# Editing a nanobody against a Nostocales toxin-antitoxin repressor

Our target is the cytotoxic translational repressor of a toxin-antitoxin stability system, from Nostocales: MSERYTLRIAKTAEKDLLDLRPKQYKQVVSKILSLQGHPRPQDYAALKGYQGGYRIDQGEYRILYTIDDDNKLVDVFRVGKRNDDEVYKNL

Our starting nanobody, numbered sequentially along its chain, is: QVQLQESGGGLVQAGGSLRLSCVASGRISSFSAMVWFRQAPGKERKFVAAILLSTTKYAESVKGRFTISRDNAKNTVHLQMNSLKPEDTAVYYCHSLDISTGKEYWGKGTQVTVSS

Modelled complex:
């Protein structure tokens, strides 16, 4: 039985989301919202060199986030194309 | 079902101000962006401003003059338009994308006319 996590979207990720076209926006936000019920979906992976950071994908986009199990908090902090180094910029 | 209704348009002299409102009659997810577009006669619909949670985005042509804001208690989005120019003359439309259904909702539009 999965527990519900609180979702926070950092200002950086909010700006990333507003740059998406409507169809990509819908798909990416729907994937982000799923983290509330399942913060570690089958496609998640830890970010190398970023403690507590994870990634999941939706189509050509990659979603970077952290998990705080003690506070039941998921914090999405970047969204960008998964084949573009820009998504890792300023980590 | 979501219905969007704009109000606050009208005729105003250049340099004046108007405040547009968009009221949503159904539930819109807090993670759905609310967007203003405008369409001048014979032109394509163009982006004006958007708000998602606390983050705003503006078309370059309106930065510093227009302010988008959101009143979650009243399920309303506002567009404060200051220093209006004749170029701002258009029908202004409110728009949202319902994340849960993928449906796009558009208001009927409100006319803004700026006379010189």
């Amino acid at each position: 039985m999965s527990e519900r996590y609180t979702l926070r979207i950092a200002k950086t990720a909010e700006k990333d989301l507003l740059d998406l076209r409507p169809k990509q926006y819908k798909q990416v936000v729907s994937k982000i919202l799923s983290l509330q019920g399942h913060p570690r979906p089958q496609d998640y992976a830890a970010l190398k060199g970023y403690q507590g950071g994870y990634r999941i994908d939706q189509g050509e986009y990659r979603i970077l986030y952290t998990i705080d199990d003690d506070n039941k908090l998921v914090d999405v902090f970047r969204v960008g194309k998964r084949n573009d180094d820009e998504v890792y910029k300023n980590l | 079902q979501v219905q969007l209704q704009e109000s606050g348009g009208g005729l105003v002299q250049a340099g004046g101000s108007l405040r547009l409102s968009c009221v949503a009659s159904g539930r819109i997810s807090s993670f759905s962006a609310m967007v203003w577009f405008r369409q001048a006669p014979g032109k394509e619909r163009k982006f004006v401003a958007a708000i998602l949670l606390s983050t705003t985005k503006y078309a370059e042509s309106v930065k510093g003059r227009f302010t988008i804001s959101r009143d979650n208690a009243k399920n309303t989005v506002h567009l404060q338009m200051n220093s209006l120019k004749p170029e701002d003359t258009a029908v202004y439309y409110c728009h949202s994308l319902d994340i849960s259904t993928g449906k796009e909702y558009w208001g009927k539009g409100t006319q803004v006319t700026v006379s010189s």

Every structure and binding outcome here comes from computation, not measurement.

## Round 1: p.Thr55Met

We begin in the nanobody's CDR2, where Thr55 hydrogen-bonds to target Glu14 and rests against Glu14, Lys15 and Leu18. Methionine here is predicted to diminish binding. No reliable pose emerges, perhaps because the longer side chain lacks threonine's hydroxyl. The starting design remains the parent, our best so far.

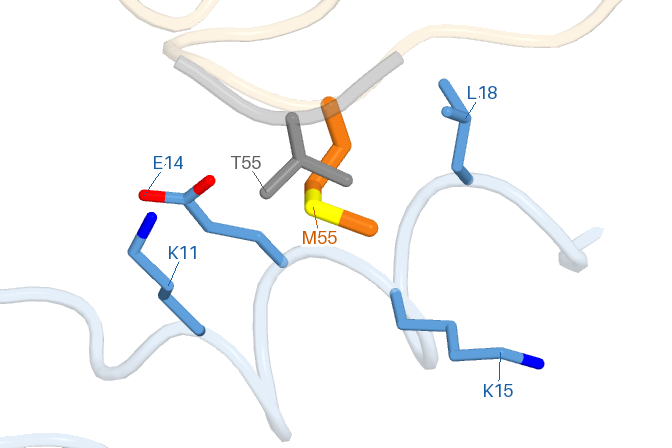
Here is p.Thr55Met beside target Glu14, Lys15 and Leu18, with the old side chain gray, the new one orange and target residues blue. Each close-up shows one of several predicted models, with close polar atoms joined by dashes; a bond that most other predictions lack is treated as absent in the text.

## Round 2: p.Ser32His, p.Ile99Trp, p.Glu104Tyr

Ser32 in CDR1 grazes target Tyr25. In CDR3, Ile99 lies against target Tyr25 and Val29, while Glu104 has no steady partner. With all three edited, predicted affinity is far lower. The model cannot place this variant confidently; the new rings may crowd the interface.

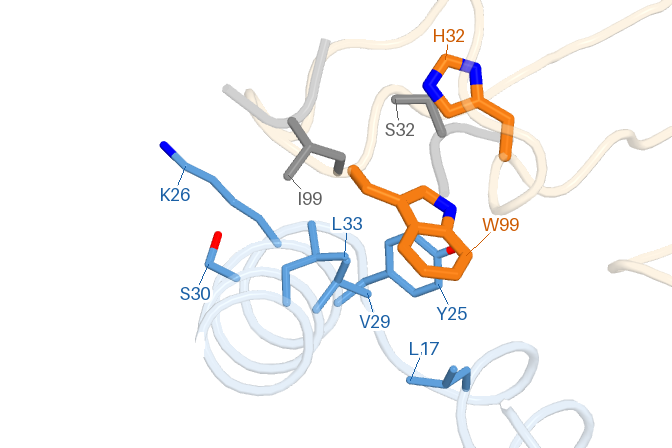
We see p.Ile99Trp and p.Ser32His near target Tyr25, Val29 and Leu33.

## Round 3: p.Phe31Tyr

Phe31, in CDR1, sits on the target's strand residues Leu7 and Ile9 and helical Leu33, its backbone hydrogen-bonding to Tyr25. With tyrosine, the modelled interaction gets stronger, giving us a new parent. The ring keeps the same hydrophobic partners, so the contacts don't explain the gain.

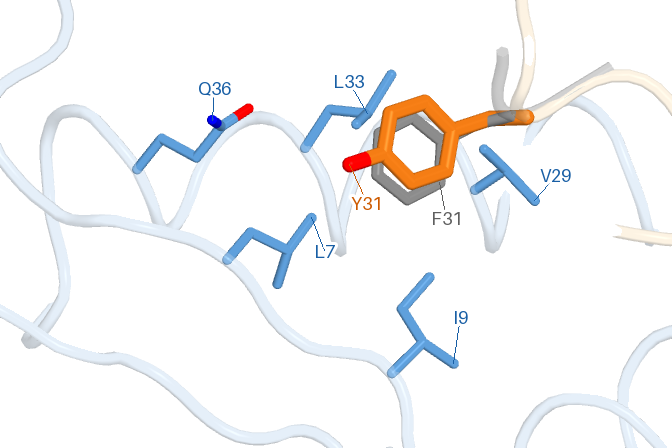
This shows p.Phe31Tyr with target Leu7, Ile9 and Leu33.

## Round 4: p.Tyr31Asn

Now we replace that tyrosine, which covers target Leu7, Ile9 and Leu33, with asparagine. The variant is much less likely to bind, by the model. Its pose is uncertain, and a small polar amide probably suits this greasy patch poorly.

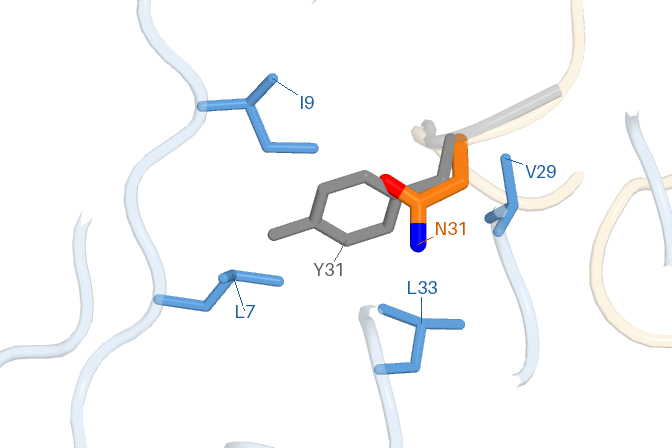
Laid onto the parent's pose, p.Tyr31Asn appears beside target Leu7, Ile9 and Leu33.

## Round 5: p.Ile99Pro

Back in CDR3, we put proline in place of Ile99, which touches target Tyr25 and Val29. Predicted affinity is lower, so isoleucine stays. Proline reaches the same residues; its constraint on the backbone may not suit the loop as it stands.

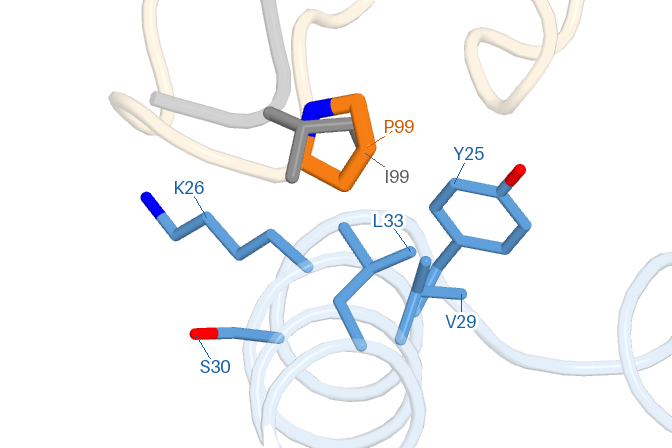
Here p.Ile99Pro faces target Tyr25 and Val29.

## Round 6: p.Ser32Arg, p.Ile99Val, p.Glu104Gly

Ser32 skims target Tyr25, Ile99 meets Tyr25 and Val29, and Glu104 now leans on target Pro22. These edits are predicted to diminish binding sharply. Without a trustworthy pose, we cannot separate arginine's bulk from the trimming of CDR3.

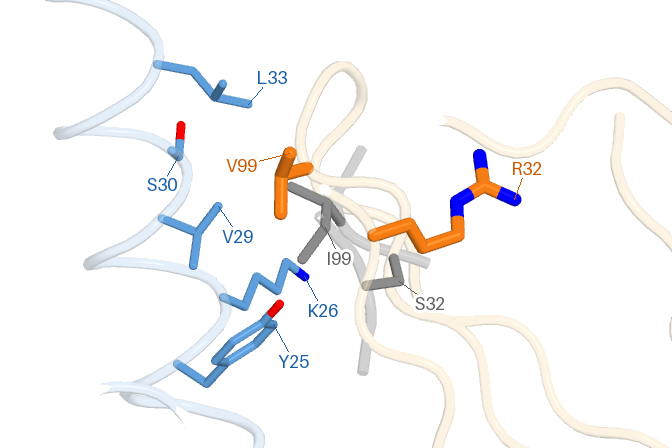
We see p.Ile99Val and p.Ser32Arg near target Tyr25, Lys26 and Val29.

## Round 7: p.Ser54Glu, p.Thr56Tyr

In CDR2, Ser54 brushes target Lys11 and Glu14, and Thr56 brushes target Leu18. After both edits, the modelled interaction gets much weaker. No dependable pose remains. The new glutamate might repel target Glu14, or the tyrosine might be too large.

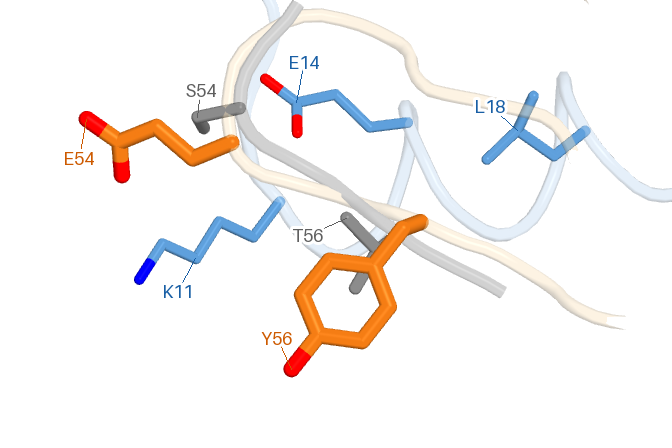
This shows p.Ser54Glu and p.Thr56Tyr with target Lys11, Glu14 and Leu18.

## Round 8: p.Ala33Leu

Ala33, in CDR1, hydrogen-bonds through its backbone to target Tyr25. With leucine, predicted affinity is far lower. Leucine presses against Tyr25, but the hydrogen bond is gone, suggesting that its bulk prevents the backbone's close approach.

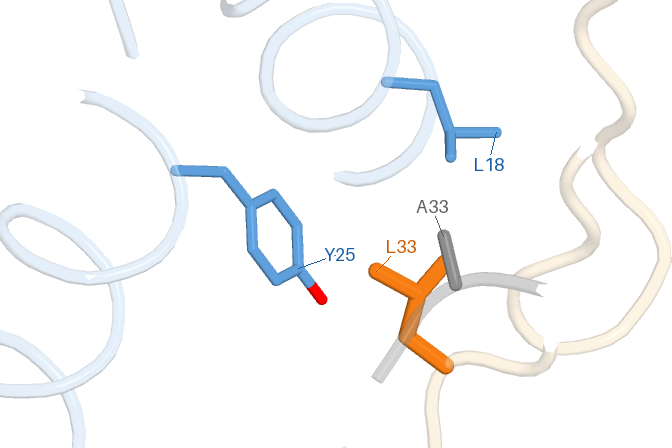
Here is p.Ala33Leu beside target Leu18 and Tyr25.

## Round 9: p.Tyr31Trp, p.Ser54Val, p.Thr55Glu

Tyr31 covers the target's hydrophobic patch, Ser54 skims target Lys11 and Glu14, and Thr55 hydrogen-bonds to Glu14. This combination is less likely to bind, by the model. Tryptophan additionally reaches target Val29, and the binder's backbone at 53, 54 and 55 bonds to Glu14. But Glu55 loses the side-chain bond and the contact with target Leu18, which may outweigh those gains.

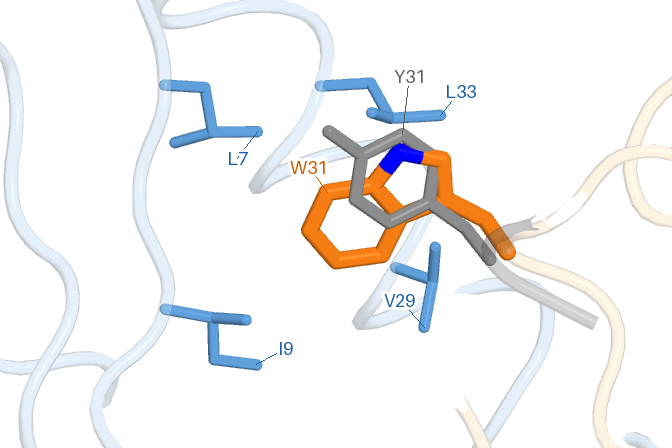
We see p.Tyr31Trp among target Leu7, Ile9, Val29 and Leu33.

## Round 10: p.Leu52Ile

Leu52, in CDR2, nestles among target Glu14, Leu17, Leu18 and Tyr25. Its isomer, isoleucine, is predicted to diminish binding greatly. The model finds no convincing pose. Branching closer to the backbone probably spoils the fit, although the side chain is just as greasy.

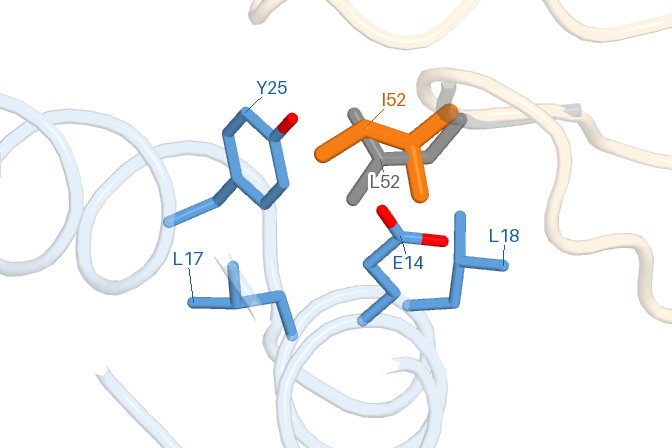
This shows p.Leu52Ile with target Glu14, Leu17, Leu18 and Tyr25.

## Round 11: p.Ala50Ser, p.Thr56Ser

Ala50 and Thr56, in CDR2, only graze target Leu18. With serine at both, predicted affinity is higher, and this becomes the parent. The serines still just skim Leu18, but the backbone of binder Ser54 gains a hydrogen bond to target Glu14. Perhaps the loop settles better, though neither edit can take the credit alone.

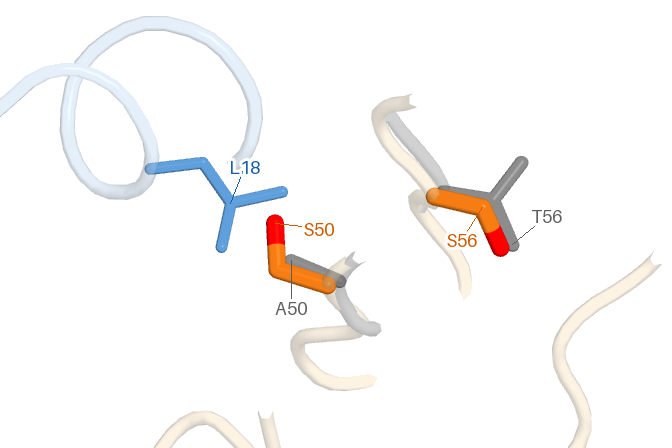
Here p.Ala50Ser and p.Thr56Ser appear near target Leu18.

## Round 12: p.Leu52Ile, p.Lys57Tyr

Leu52 contacts target Leu17, Leu18 and Tyr25, while its CDR2 neighbor Lys57 lies along Leu18 and forms a salt bridge with target Asp19. The edited nanobody is far less likely to bind, by the model, and has no reliable pose. Tyrosine cannot form that salt bridge, but round 10 suggests isoleucine alone could explain the drop.

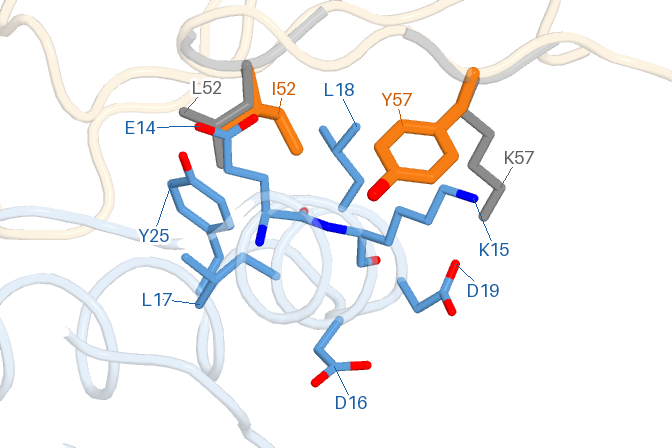
Laid onto the parent's pose, p.Leu52Ile and p.Lys57Tyr appear with target Leu17, Leu18, Asp19 and Tyr25.

## Round 13: p.Tyr31Leu, p.Thr55Ser

We shrink both Tyr31, on target Leu7, Ile9 and Leu33, and Thr55, against target Glu14, Lys15 and Leu18. Predicted affinity is about the same, and we keep the parent. Leucine leaves the strand for target Val29 while holding Leu33. Serine loses Lys15 and Leu18 but still bonds to Glu14. Retaining the chemistry at each position may be enough.

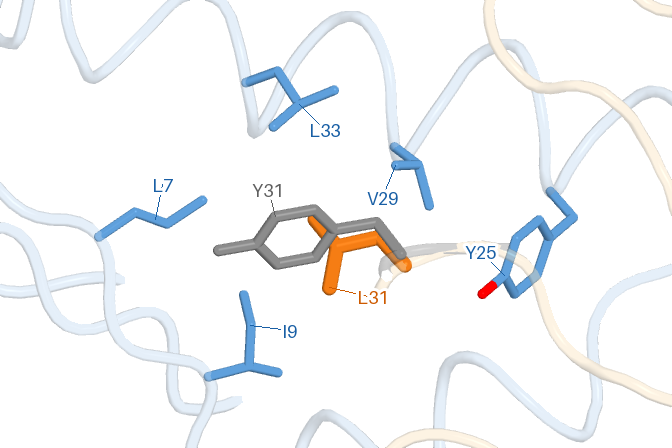
We see p.Tyr31Leu with target Leu7, Ile9, Val29 and Leu33.

## Round 14: p.Ile99Pro, p.Gly102Met, p.Glu104Asp

In CDR3, Ile99 touches target Val29, while Gly102 and Glu104 make only glancing contact with target Lys26 and Pro22, respectively. Together, the edits are predicted to boost binding, and we carry them forward.

Pro99 meets target Lys26, Val29 and Leu33, Met102 lies against Lys26 and Gln27, and Asp104 forms a salt bridge with Lys26. Binder Leu97 trades Lys26 for Tyr25. Since proline alone lowered predicted affinity earlier, the gain probably depends on its new neighbors.

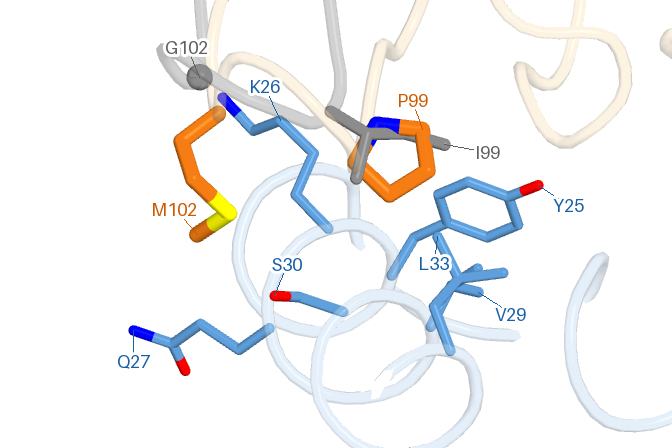
This shows p.Ile99Pro and p.Gly102Met with target Lys26, Gln27, Val29 and Leu33.

## Round 15: p.Ser100Arg

Ser100, in CDR3, has no lasting contact with the target. Arginine leaves the modelled interaction essentially unchanged, so the parent stands. It only brushes target Leu33. Binder Lys103 gains a backbone bond to target Lys26, while Pro99 and Met102 lose some packing, and these shifts may cancel.

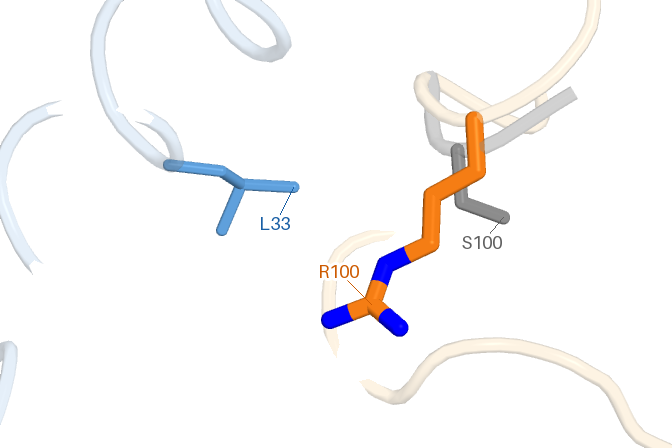
Here is p.Ser100Arg near target Leu33.

## Round 16: p.Lys57Arg, p.Pro99Ile

Lys57 pairs with target Asp19 and hydrogen-bonds to the backbone of Leu18; Pro99 rests on target Lys26, Val29 and Leu33. With these edits, the modelled interaction gets far weaker. Isoleucine keeps proline's partners and adds target Tyr25. Arginine keeps the salt bridge but loses the hydrogen bond. That loss, or a less rigid CDR3, could be responsible.

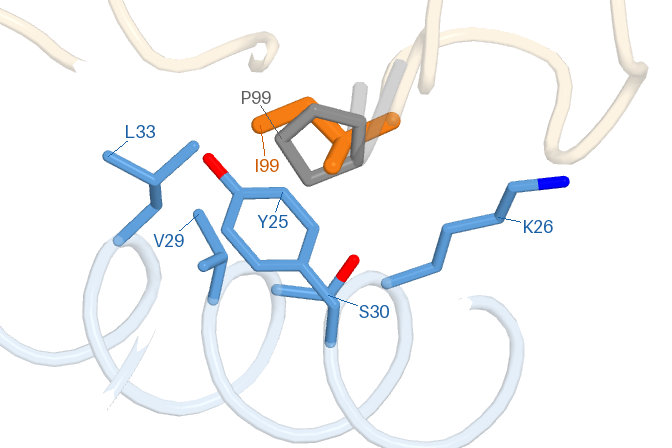
We see p.Pro99Ile beside target Tyr25, Lys26, Val29 and Leu33.

## Round 17: p.Thr55Glu, p.Met102Tyr, p.Lys103Asp

Thr55 bonds to target Glu14, Met102 lies on target Lys26 and Gln27, and Lys103 grazes Lys26. The trio is predicted to diminish binding. New hydrogen bonds appear, including from the backbone of Tyr102 and Asp103 to target Lys26. Yet methionine's packing disappears, and Glu55 puts an acid beside Glu14 without threonine's side-chain bond. Either could contribute.

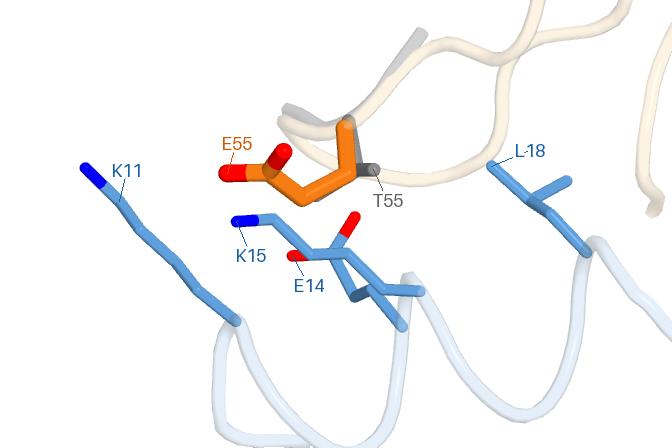
This shows p.Thr55Glu with target Lys11, Glu14, Lys15 and Leu18.

## Round 18: p.Tyr31Ile, p.Lys57Arg

Tyr31 spans target Leu7, Ile9 and Leu33, and Lys57 holds target Leu18 and Asp19. Predicted affinity is much lower for the edited pair. Isoleucine gives up target Leu7 for Val29, and arginine again misses the bond to Leu18's backbone. The echo of round 16 casts suspicion on arginine, though it is never tested alone.

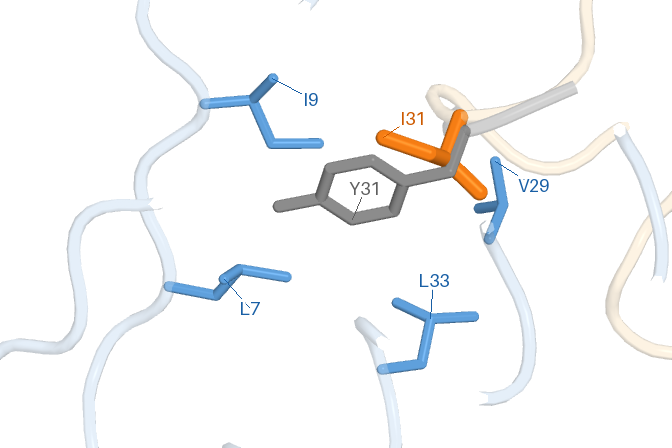
Here p.Tyr31Ile sits among target Leu7, Ile9, Val29 and Leu33.

## Round 19: p.Thr55Arg

We return to Thr55, whose backbone and hydroxyl bond to target Glu14. With arginine, the nanobody is much less likely to bind, by the model. The backbone bond and packing survive, but the side-chain bond goes, no salt bridge replaces it, and binder Leu52 loses touch with Glu14. A short hydroxyl seems to suit this glutamate better than a long opposite charge.

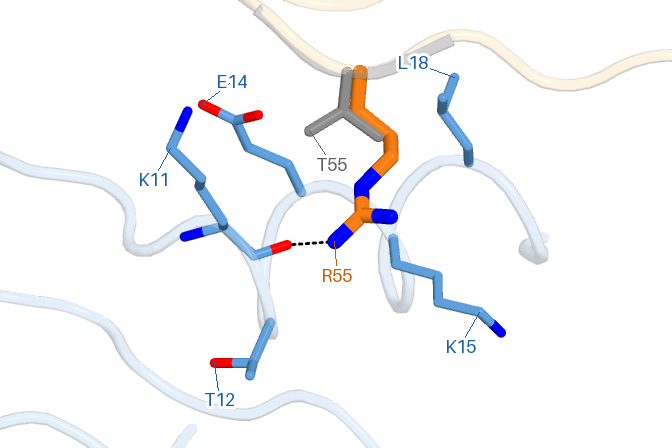
We see p.Thr55Arg beside target Lys11, Glu14, Lys15 and Leu18.

## What this target wants

The best design comes from round 14, with a confidently modelled interface and far higher predicted affinity than the start. It carries p.Phe31Tyr, p.Ala50Ser, p.Thr56Ser, p.Ile99Pro, p.Gly102Met and p.Glu104Asp: QVQLQESGGGLVQAGGSLRLSCVASGRISSYSAMVWFRQAPGKERKFVASILLSTSKYAESVKGRFTISRDNAKNTVHLQMNSLKPEDTAVYYCHSLDPSTMKDYWGKGTQVTVSS

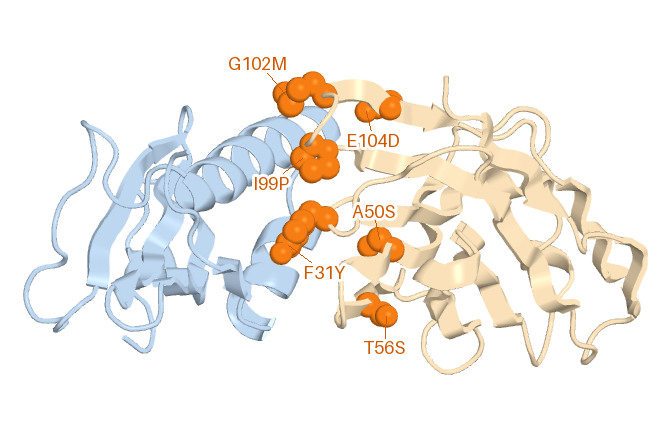
The whole final complex shows the target in pale blue, the binder in pale orange and the changed side chains as orange spheres.

In CDR1, the predictions favor a large, mostly hydrophobic side chain at 31, preferably tyrosine, over target Leu7, Ile9 and Leu33. They favor a small residue at 33, whose backbone can reach target Tyr25.

In CDR2, they favor leucine at 52 against target Leu17, Leu18 and Tyr25, a short hydroxyl at 55 for target Glu14, and lysine at 57 for target Leu18 and Asp19. Serines at 50 and 56 are favored as a pair. In CDR3, Pro99, Met102 and Asp104 are favored as a set, surrounding target Lys26 with packing and an opposite charge.

The predictions argue against a small polar residue at 31, bulk at 33, isoleucine at 52, long side chains at 55 and, less certainly, arginine at 57.